# Fitting a two-helix minibinder to a PTS IIA subunit

A surface that mixes acidic side chains, nonpolar patches and exposed backbone asks a binder for several kinds of chemistry at once, and every polar group that loses water needs a new partner. This was the problem posed by a site on the mannose/fructose/sorbose PTS transporter subunit IIA. All structures and binding outcomes here were computed, not measured.

Target sequence: MECFIMVVAHGRLANEFLATLDMLIGQQIDISAIDFMPGENLECLIKKLDKPVKAVDLAIPILFIVDMVSGSPFNACSFYVKNRKQTKLVAGANIPMLVNLLMDRDDVENIEELSEMAMTTGRNAIKNL

Starting binder sequence: PSMIIKILRKTIHELTIELRQAWKADRANPGDKKIEARIEDLLATRRILKKKLREELVKEYMN

Modelled complex:
């Protein structure tokens, strides 16, 4: 399916996720990283998200991927999910989640199925060995 | 990475650009069967190449 993925996380983690994806599966398009840096607050982060989010055509679904359930990345993305159609949010990102999302996003037909696939593949990658 | 991985990455990237253009055309021409068929062909080709890329990555990085 056509979609845009927006990774939002504390520190430099979002950009390091994209760098690691580039190493593993090559350059990806229709994905962005937004870092929440020390000294920033929720208002700063929402302002940082505004231009990238508005650049995505309203017909194109957005999946927000954040590092953890609480904190400014989660809260800023929750604001957009509440106020933009065709958006979903998944928290607790890991590399297998993101790899599977980018490799298999054409196997689903809507943002609800995409968010469920991200959650399922992320969970299944966590193992007690 | 191996040469096959580099070729697969490049080909998938090029197909992704073509697919973005085809989706844009589909939005501008809803219900056009030629555009719909092109999208399906591009998706099917990219899916096959992504499957092969995943297999090659397991051999090199994920094993």
């Amino acid at each position: 399916m056509e979609c845009f993925i927006m990774v939002v996380a504390h520190g430099r983690l979002a950009n390091e996720f994209l760098a690691t994806l580039d190493m593993l599966i090559g350059q990806q398009i229709d994905i962005s990283a937004i870092d929440f840096m020390p000294g920033e607050n929720l208002e700063c982060l929402i302002k940082k998200l505004d231009k990238p989010v508005k650049a995505v055509d309203l017909a194109i679904p957005i999946l927000f991927i954040v590092d953890m359930v609480s904190g400014s990345p989660f809260n800023a993305c929750s604001f957009y999910v509440k106020n933009r159609k065709q958006t979903k949010l998944v928290a607790g990102a890991n590399i297998p989640m993101l790899v599977n999302l980018l490799m298999d996003r054409d196997d689903v037909e809507n943002i609800e199925e995409l968010s469920e696939m991200a959650m399922t593949t992320g969970r299944n990658a966590i193992k007690n060995l | 990475p191996s040469m096959i991985i580099k070729i697969l990455r490049k080909t998938i990237h090029e197909l992704t650009i073509e697919l973005r253009q085809a989706w844009k055309a589909d939005r501008a021409n809803p219900g056009d069967k030629k555009i719909e068929a092109r999208i399906e062909d591009l998706l099917a080709t990219r899916r096959i190449l992504k499957k092969k890329l995943r297999e090659e990555l397991v051999k090199e990085y994920m094993n």

The 63-residue binder presented two helices. Helix 1 ran along the target from M23 to D30 and reached its N-terminal M1 and E2. Helix 2 faced a helical patch of the target spanning N100 to D107. Each candidate was made from, and compared with, the best design so far, called the reference.

## Helix 2 and the helical patch

Once R46→L was made, the binder was predicted to grip the target far more tightly than the starting design did. On helix 2, R46 had formed a salt bridge with target D106 while lying close to the like charge of target R105. Leucine only grazed D106, but binder L19 and R20 now engaged that aspartate by packing and a salt bridge, respectively. Binder K50 moved away from R105 and lost its hydrogen bond to the target's L102 backbone. Reduced repulsion was a plausible explanation, although R20 now approached R105 itself. This candidate became the reference.

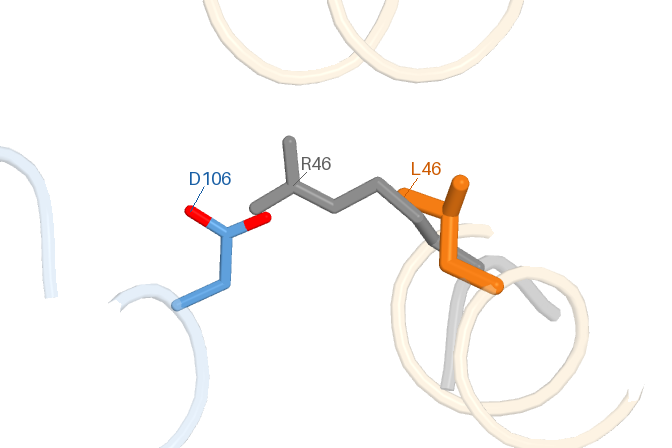
R46→L beside target D106, with the old side chain in gray, the new one in orange and the target residue in blue. These views use one predicted model apiece and draw its polar contacts as dashes; only those that persist from model to model count as bonds in the text.

For L43→N + R47→G + L53→V, the predicted binding outlook was strongly negative. Asparagine kept little of the packing on target D106, and glycine gave up the salt bridge to target D107. The shorter valine no longer reached target I25 and scarcely met M103. Helix 2 loosened along its length, so no single change could be blamed.

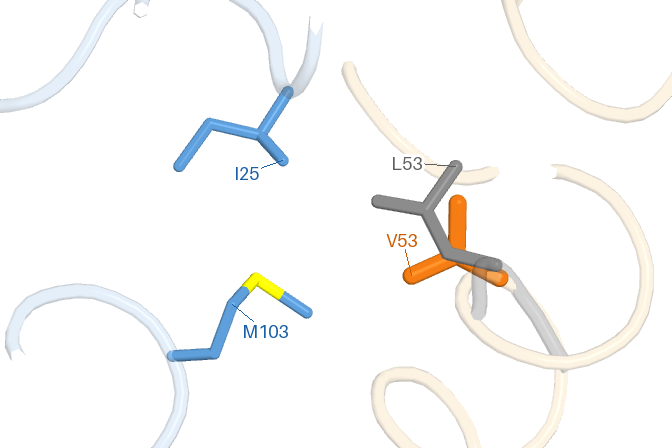
L53→V beside target I25 and M103.

Carrying R27→K + R54→P + Y61→M, the binder was expected to bind far less readily. In the reference, R27 paired with target E2 and Y61 rested on target L24, while R54 hydrogen-bonded to target N100, lay against M103 and formed a salt bridge with D104. The candidate could not be placed reliably, leaving its contacts unknown. Proline lacks the backbone NH that a helix needs and may have distorted helix 2.

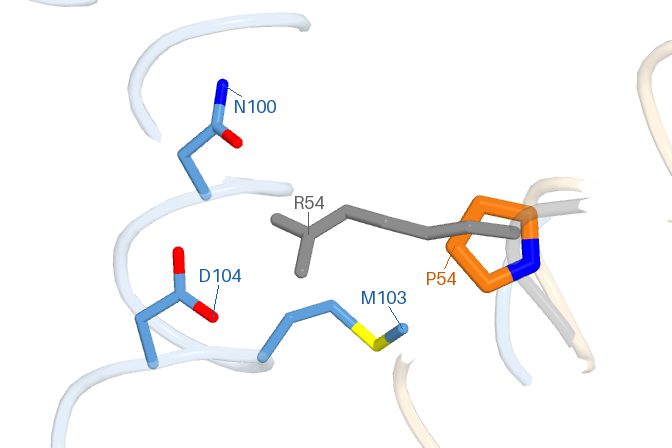
R54→P near target N100, M103 and D104, with the candidate laid onto the reference pose.

With R54→N alone, the modelled grip was looser than that of the reference. Asparagine made no lasting contact with target N100, M103 or D104. The position appeared to benefit from arginine's ability to stretch across the methionine and deliver a positive charge to the aspartate.

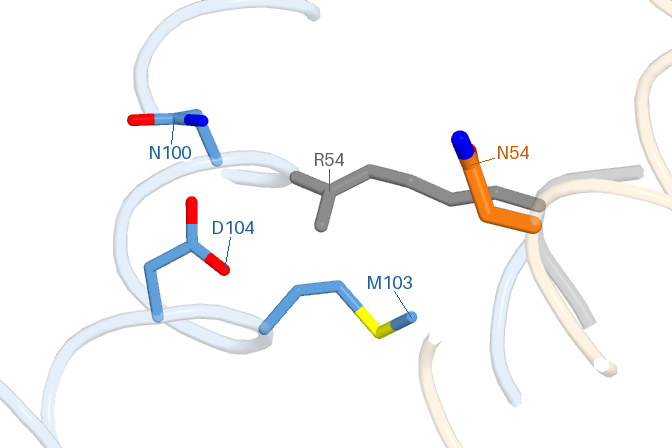
R54→N beside target N100, M103 and D104.

## The exposed backbone and the acidic flank

The computed outlook for R9→Y + W23→F + R54→H was strongly negative. On helix 1, R9 had hydrogen-bonded to the backbone of target M23 and L24 and lain against I25 and G26. Binder W23 had covered target M1, E2 and D106, and R54 had held the helical patch. No dependable arrangement of the complex emerged, so contacts could not show which new ring was at fault.

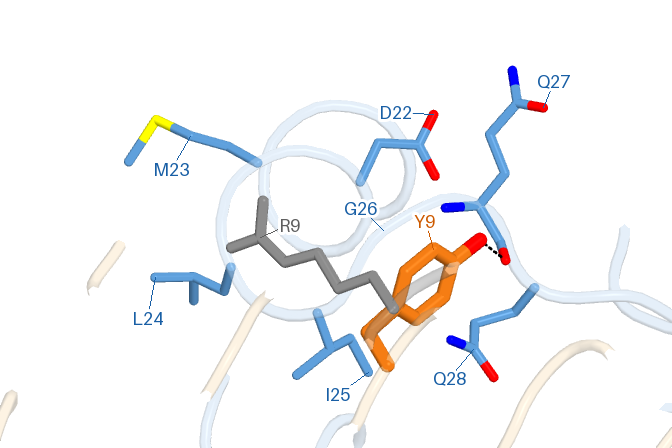
R9→Y beside the target segment from D22 to Q28.

Given R9→P + R47→K + Y61→F, the binder was predicted to bind less readily. Proline still touched target I25 but could not donate hydrogen bonds to the neighboring backbone. Lysine kept the charge at position 47 without keeping the salt bridge to target D107, while phenylalanine stayed on target L24. The visible losses thus lay at positions 9 and 47, though their effects were not separated.

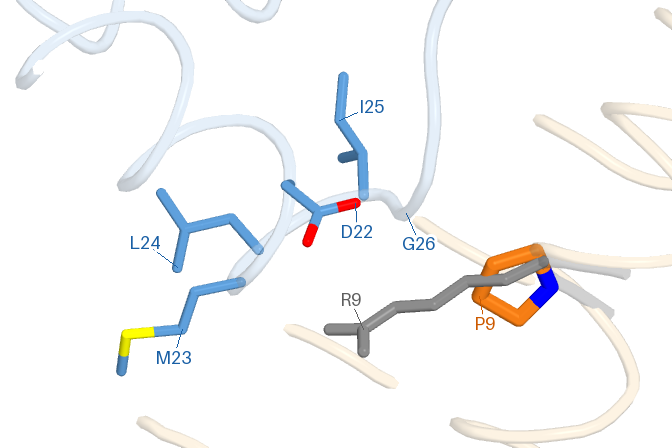
R9→P beside target M23, L24, I25 and G26.

After R27→A + R47→V + K50→R, the expected grip was far looser. Alanine and valine removed the salt bridges to target E2 and D107, respectively. Arginine at position 50 did what lysine had done, meeting target M103 through packing and a backbone hydrogen bond and pairing with D106. The lost charge pairs were therefore the likelier cause.

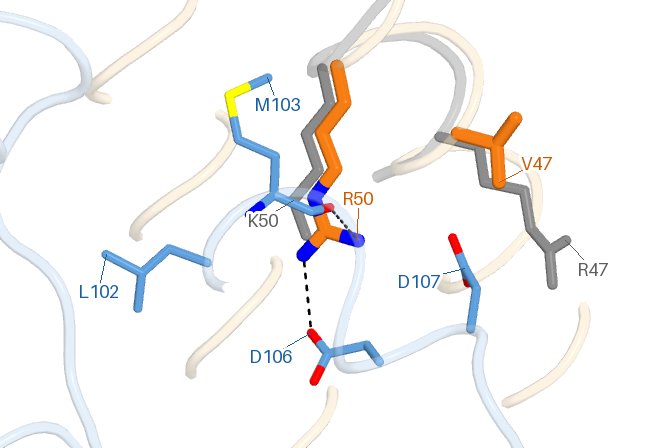
K50→R and R47→V beside target L102, M103, D106 and D107.

R9→P + R27→K + L43→F had a strongly negative predicted outlook. Proline again forfeited the hydrogen bonds to the target backbone, and lysine hardly reached target E2. Phenylalanine maintained the packing on target D106. Elsewhere, binder Y61 gained contact with target M23, and binder R47 stopped leaning on target D107. As at position 47, lysine seemed an imperfect substitute for the longer arginine, but its cost was not isolated.

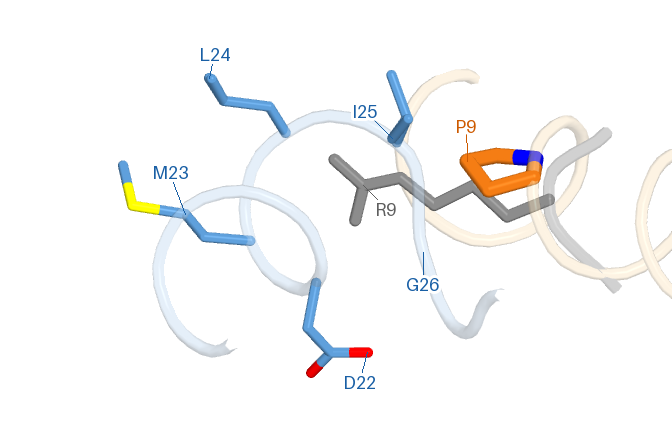
R9→P with the target segment from D22 to G26.

With Y61→F alone, the binder was expected to bind about as before, and the reference stood. Either ring lay against target L24 from the end of helix 2, suggesting that the tyrosine hydroxyl contributed little.

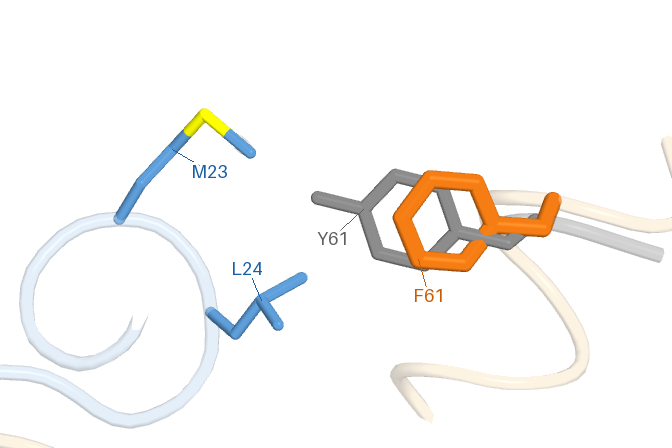
Y61→F beside target M23 and L24.

Once R9→L + W23→R + L43→G were made, the predicted grip was far looser. Leucine preserved the packing on target I25 and G26, but its side chain could form no hydrogen bonds. Arginine at position 23 lost target M1 and formed a salt bridge with target D106, while binder L19, R20 and the new G43 all fell out of contact with that aspartate. The new charge pair apparently could not offset the combined losses.

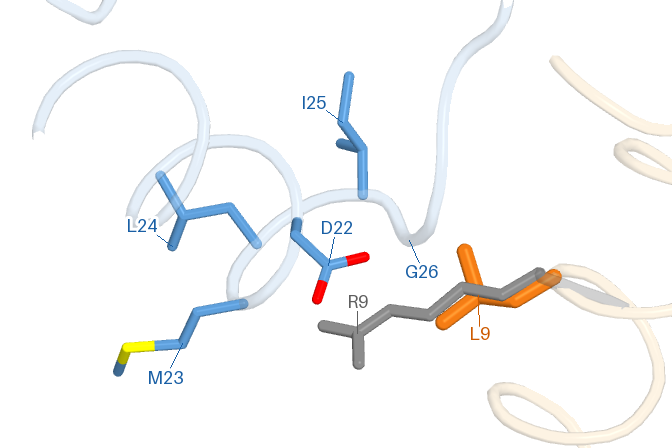
R9→L beside target M23, L24, I25 and G26.

## The nonpolar patch and neighboring loops

R9→Q had a positive computed binding outlook. Glutamine made the same hydrogen bonds to the backbone of target M23 and L24, and lay against I25 and G26 as arginine had. An amide is well suited to pairing with backbone, but the unchanged contacts did not explain the gain. This candidate, carrying R46→L + R9→Q, became the reference.

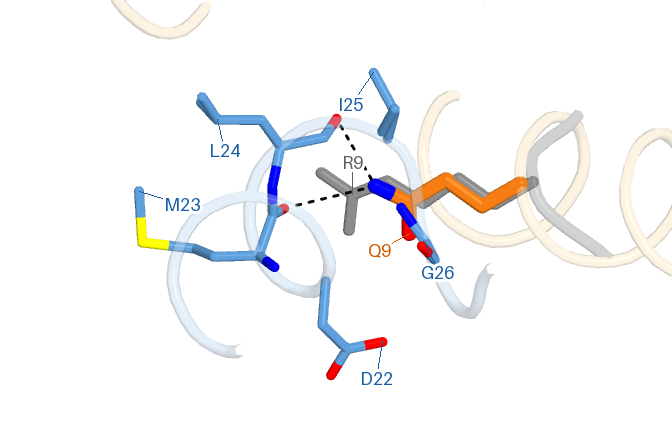
R9→Q beside target M23, L24, I25 and G26.

Bearing I5→L, the binder was predicted to bind much as before. Isoleucine, near the start of helix 1, had no stable partner, and leucine merely brushed target L24. Binder R20 also lost its packing on target E2. The reference was retained.

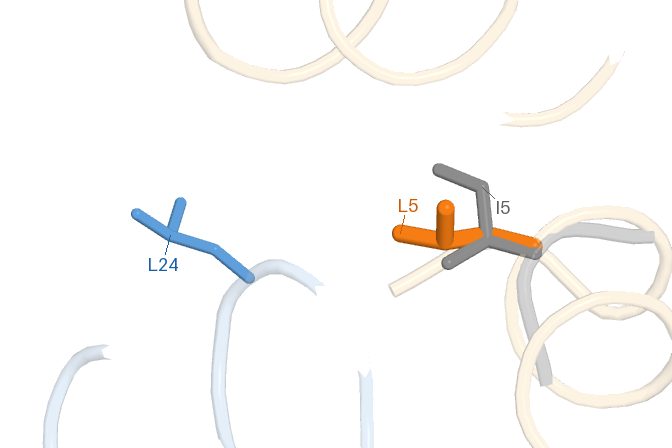
I5→L beside target L24.

With I5→L + K24→R + L57→I, the modelled grip was tighter than that of the reference. Binder K24, on helix 1, had made no lasting contact, whereas arginine formed a salt bridge with target E2. Binder L5 grazed target L24, position 57 on helix 2 stayed against that same leucine, and binder R47 lost its packing on target D107. The new salt bridge was an attractive explanation, but K24→R was never tested alone. All three changes entered the reference.

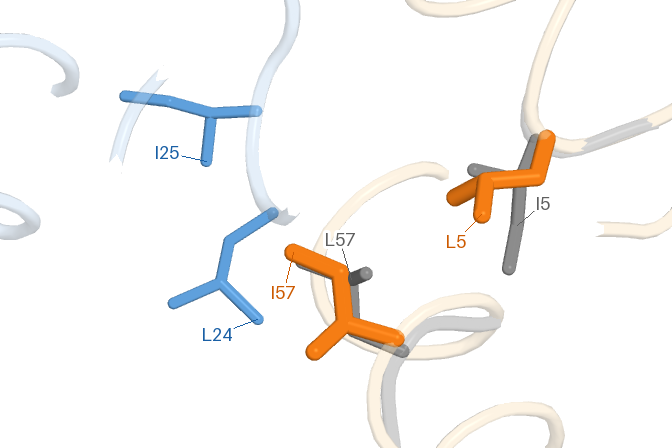
L57→I and I5→L beside target L24 and I25.

For L5→I + Q9→R + I57→L, the predicted outlook was negative. These reversions left the contacts of positions 9 and 57 intact. Position 5 withdrew from target L24, binder I17 lost target I29, and binder R47 settled back against target D107. The result agreed with the earlier preference for glutamine over arginine, although the other reversions may have contributed.

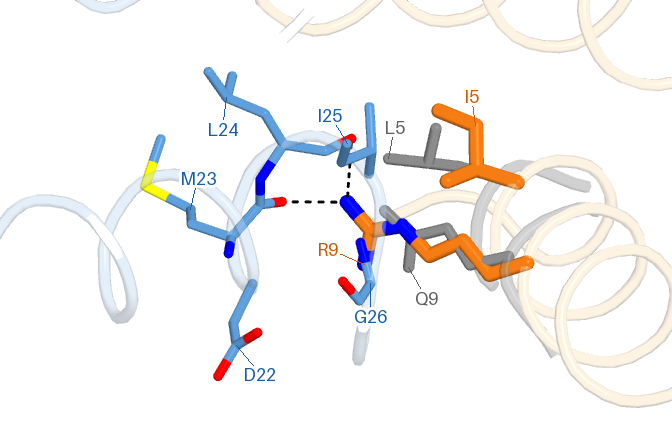
Q9→R and L5→I beside the target segment from D22 to G26.

Carrying L53→K, the binder was expected to bind less readily. Lysine still lay against target I25 and M103 and added a hydrogen bond to the I25 backbone. On helix 1, however, Q9 lost its hydrogen bonds to target M23 and L24, as did H13 to target Q27. Placing a charge between nonpolar side chains may have carried a desolvation cost and disturbed the adjacent helix.

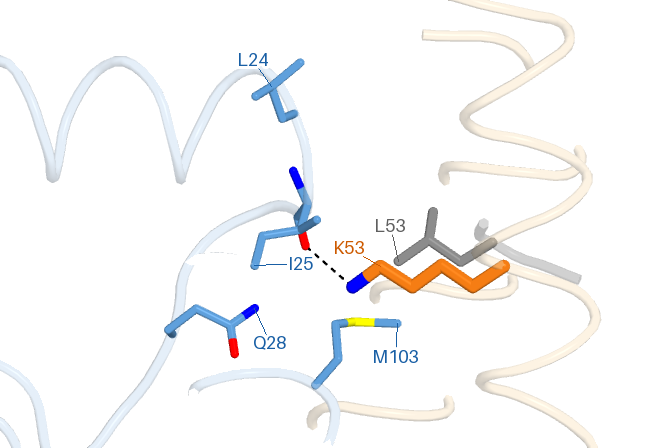
L53→K among target L24, I25, Q28 and M103.

After Q9→K, the binder was predicted to grip about as tightly as the reference, which was kept. Lysine retained the packing on target I25 and G26 and the hydrogen bond to M23, losing the one to L24. Because a cation was tolerated here, charge alone was unlikely to explain glutamine's advantage over arginine.

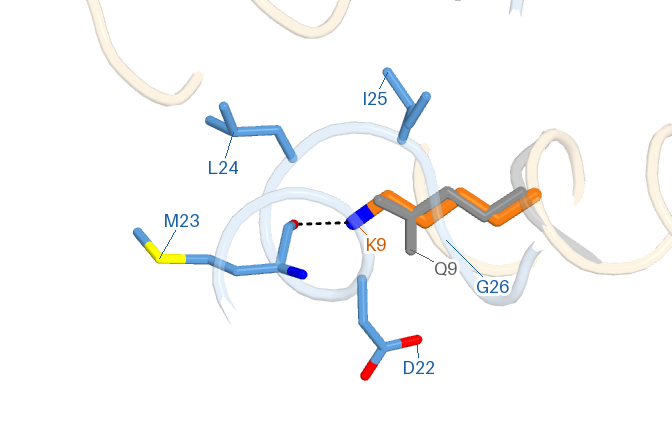
Q9→K beside target M23, L24, I25 and G26.

## The whole interface

The best design combined I5→L + R9→Q + K24→R + R46→L + L57→I. It was predicted to bind far better than the starting design, and its interface was modelled with confidence.

Final binder sequence: PSMILKILQKTIHELTIELRQAWRADRANPGDKKIEARIEDLLATLRILKKKLREEIVKEYMN

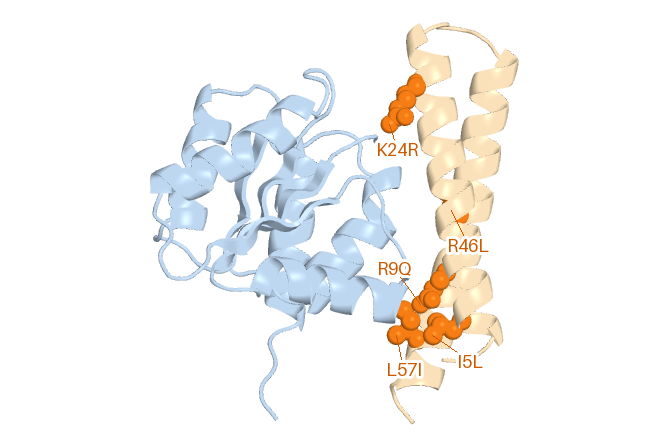
The final complex, with the target in pale blue, the binder in pale orange and side chains that differ from the start as orange spheres.

The predictions favored long, positive side chains facing the target's acids: binder R24 and R27 toward E2, R20 toward D30 and D106, K50 toward D106, R47 toward D107, and R54 toward D104. Of these, only R54 was tested by a single change. Binder position 46, near target R105, was the exception, with leucine strongly preferred to arginine.

At binder position 9, they favored a flexible hydrogen-bond donor for the target backbone, either glutamine or lysine. Nonpolar packing completed the interface, with binder W23 over target M1, leucine at position 53 between target I25 and M103, and binder I57 and an aromatic ring at position 61 against target L24. The predictions argued against lysine at binder position 53 and against shortening R54 to asparagine. On the less direct evidence of combined changes, they also disfavored putting proline or glycine into the contacting helices and giving up the salt bridges to target E2 and D107.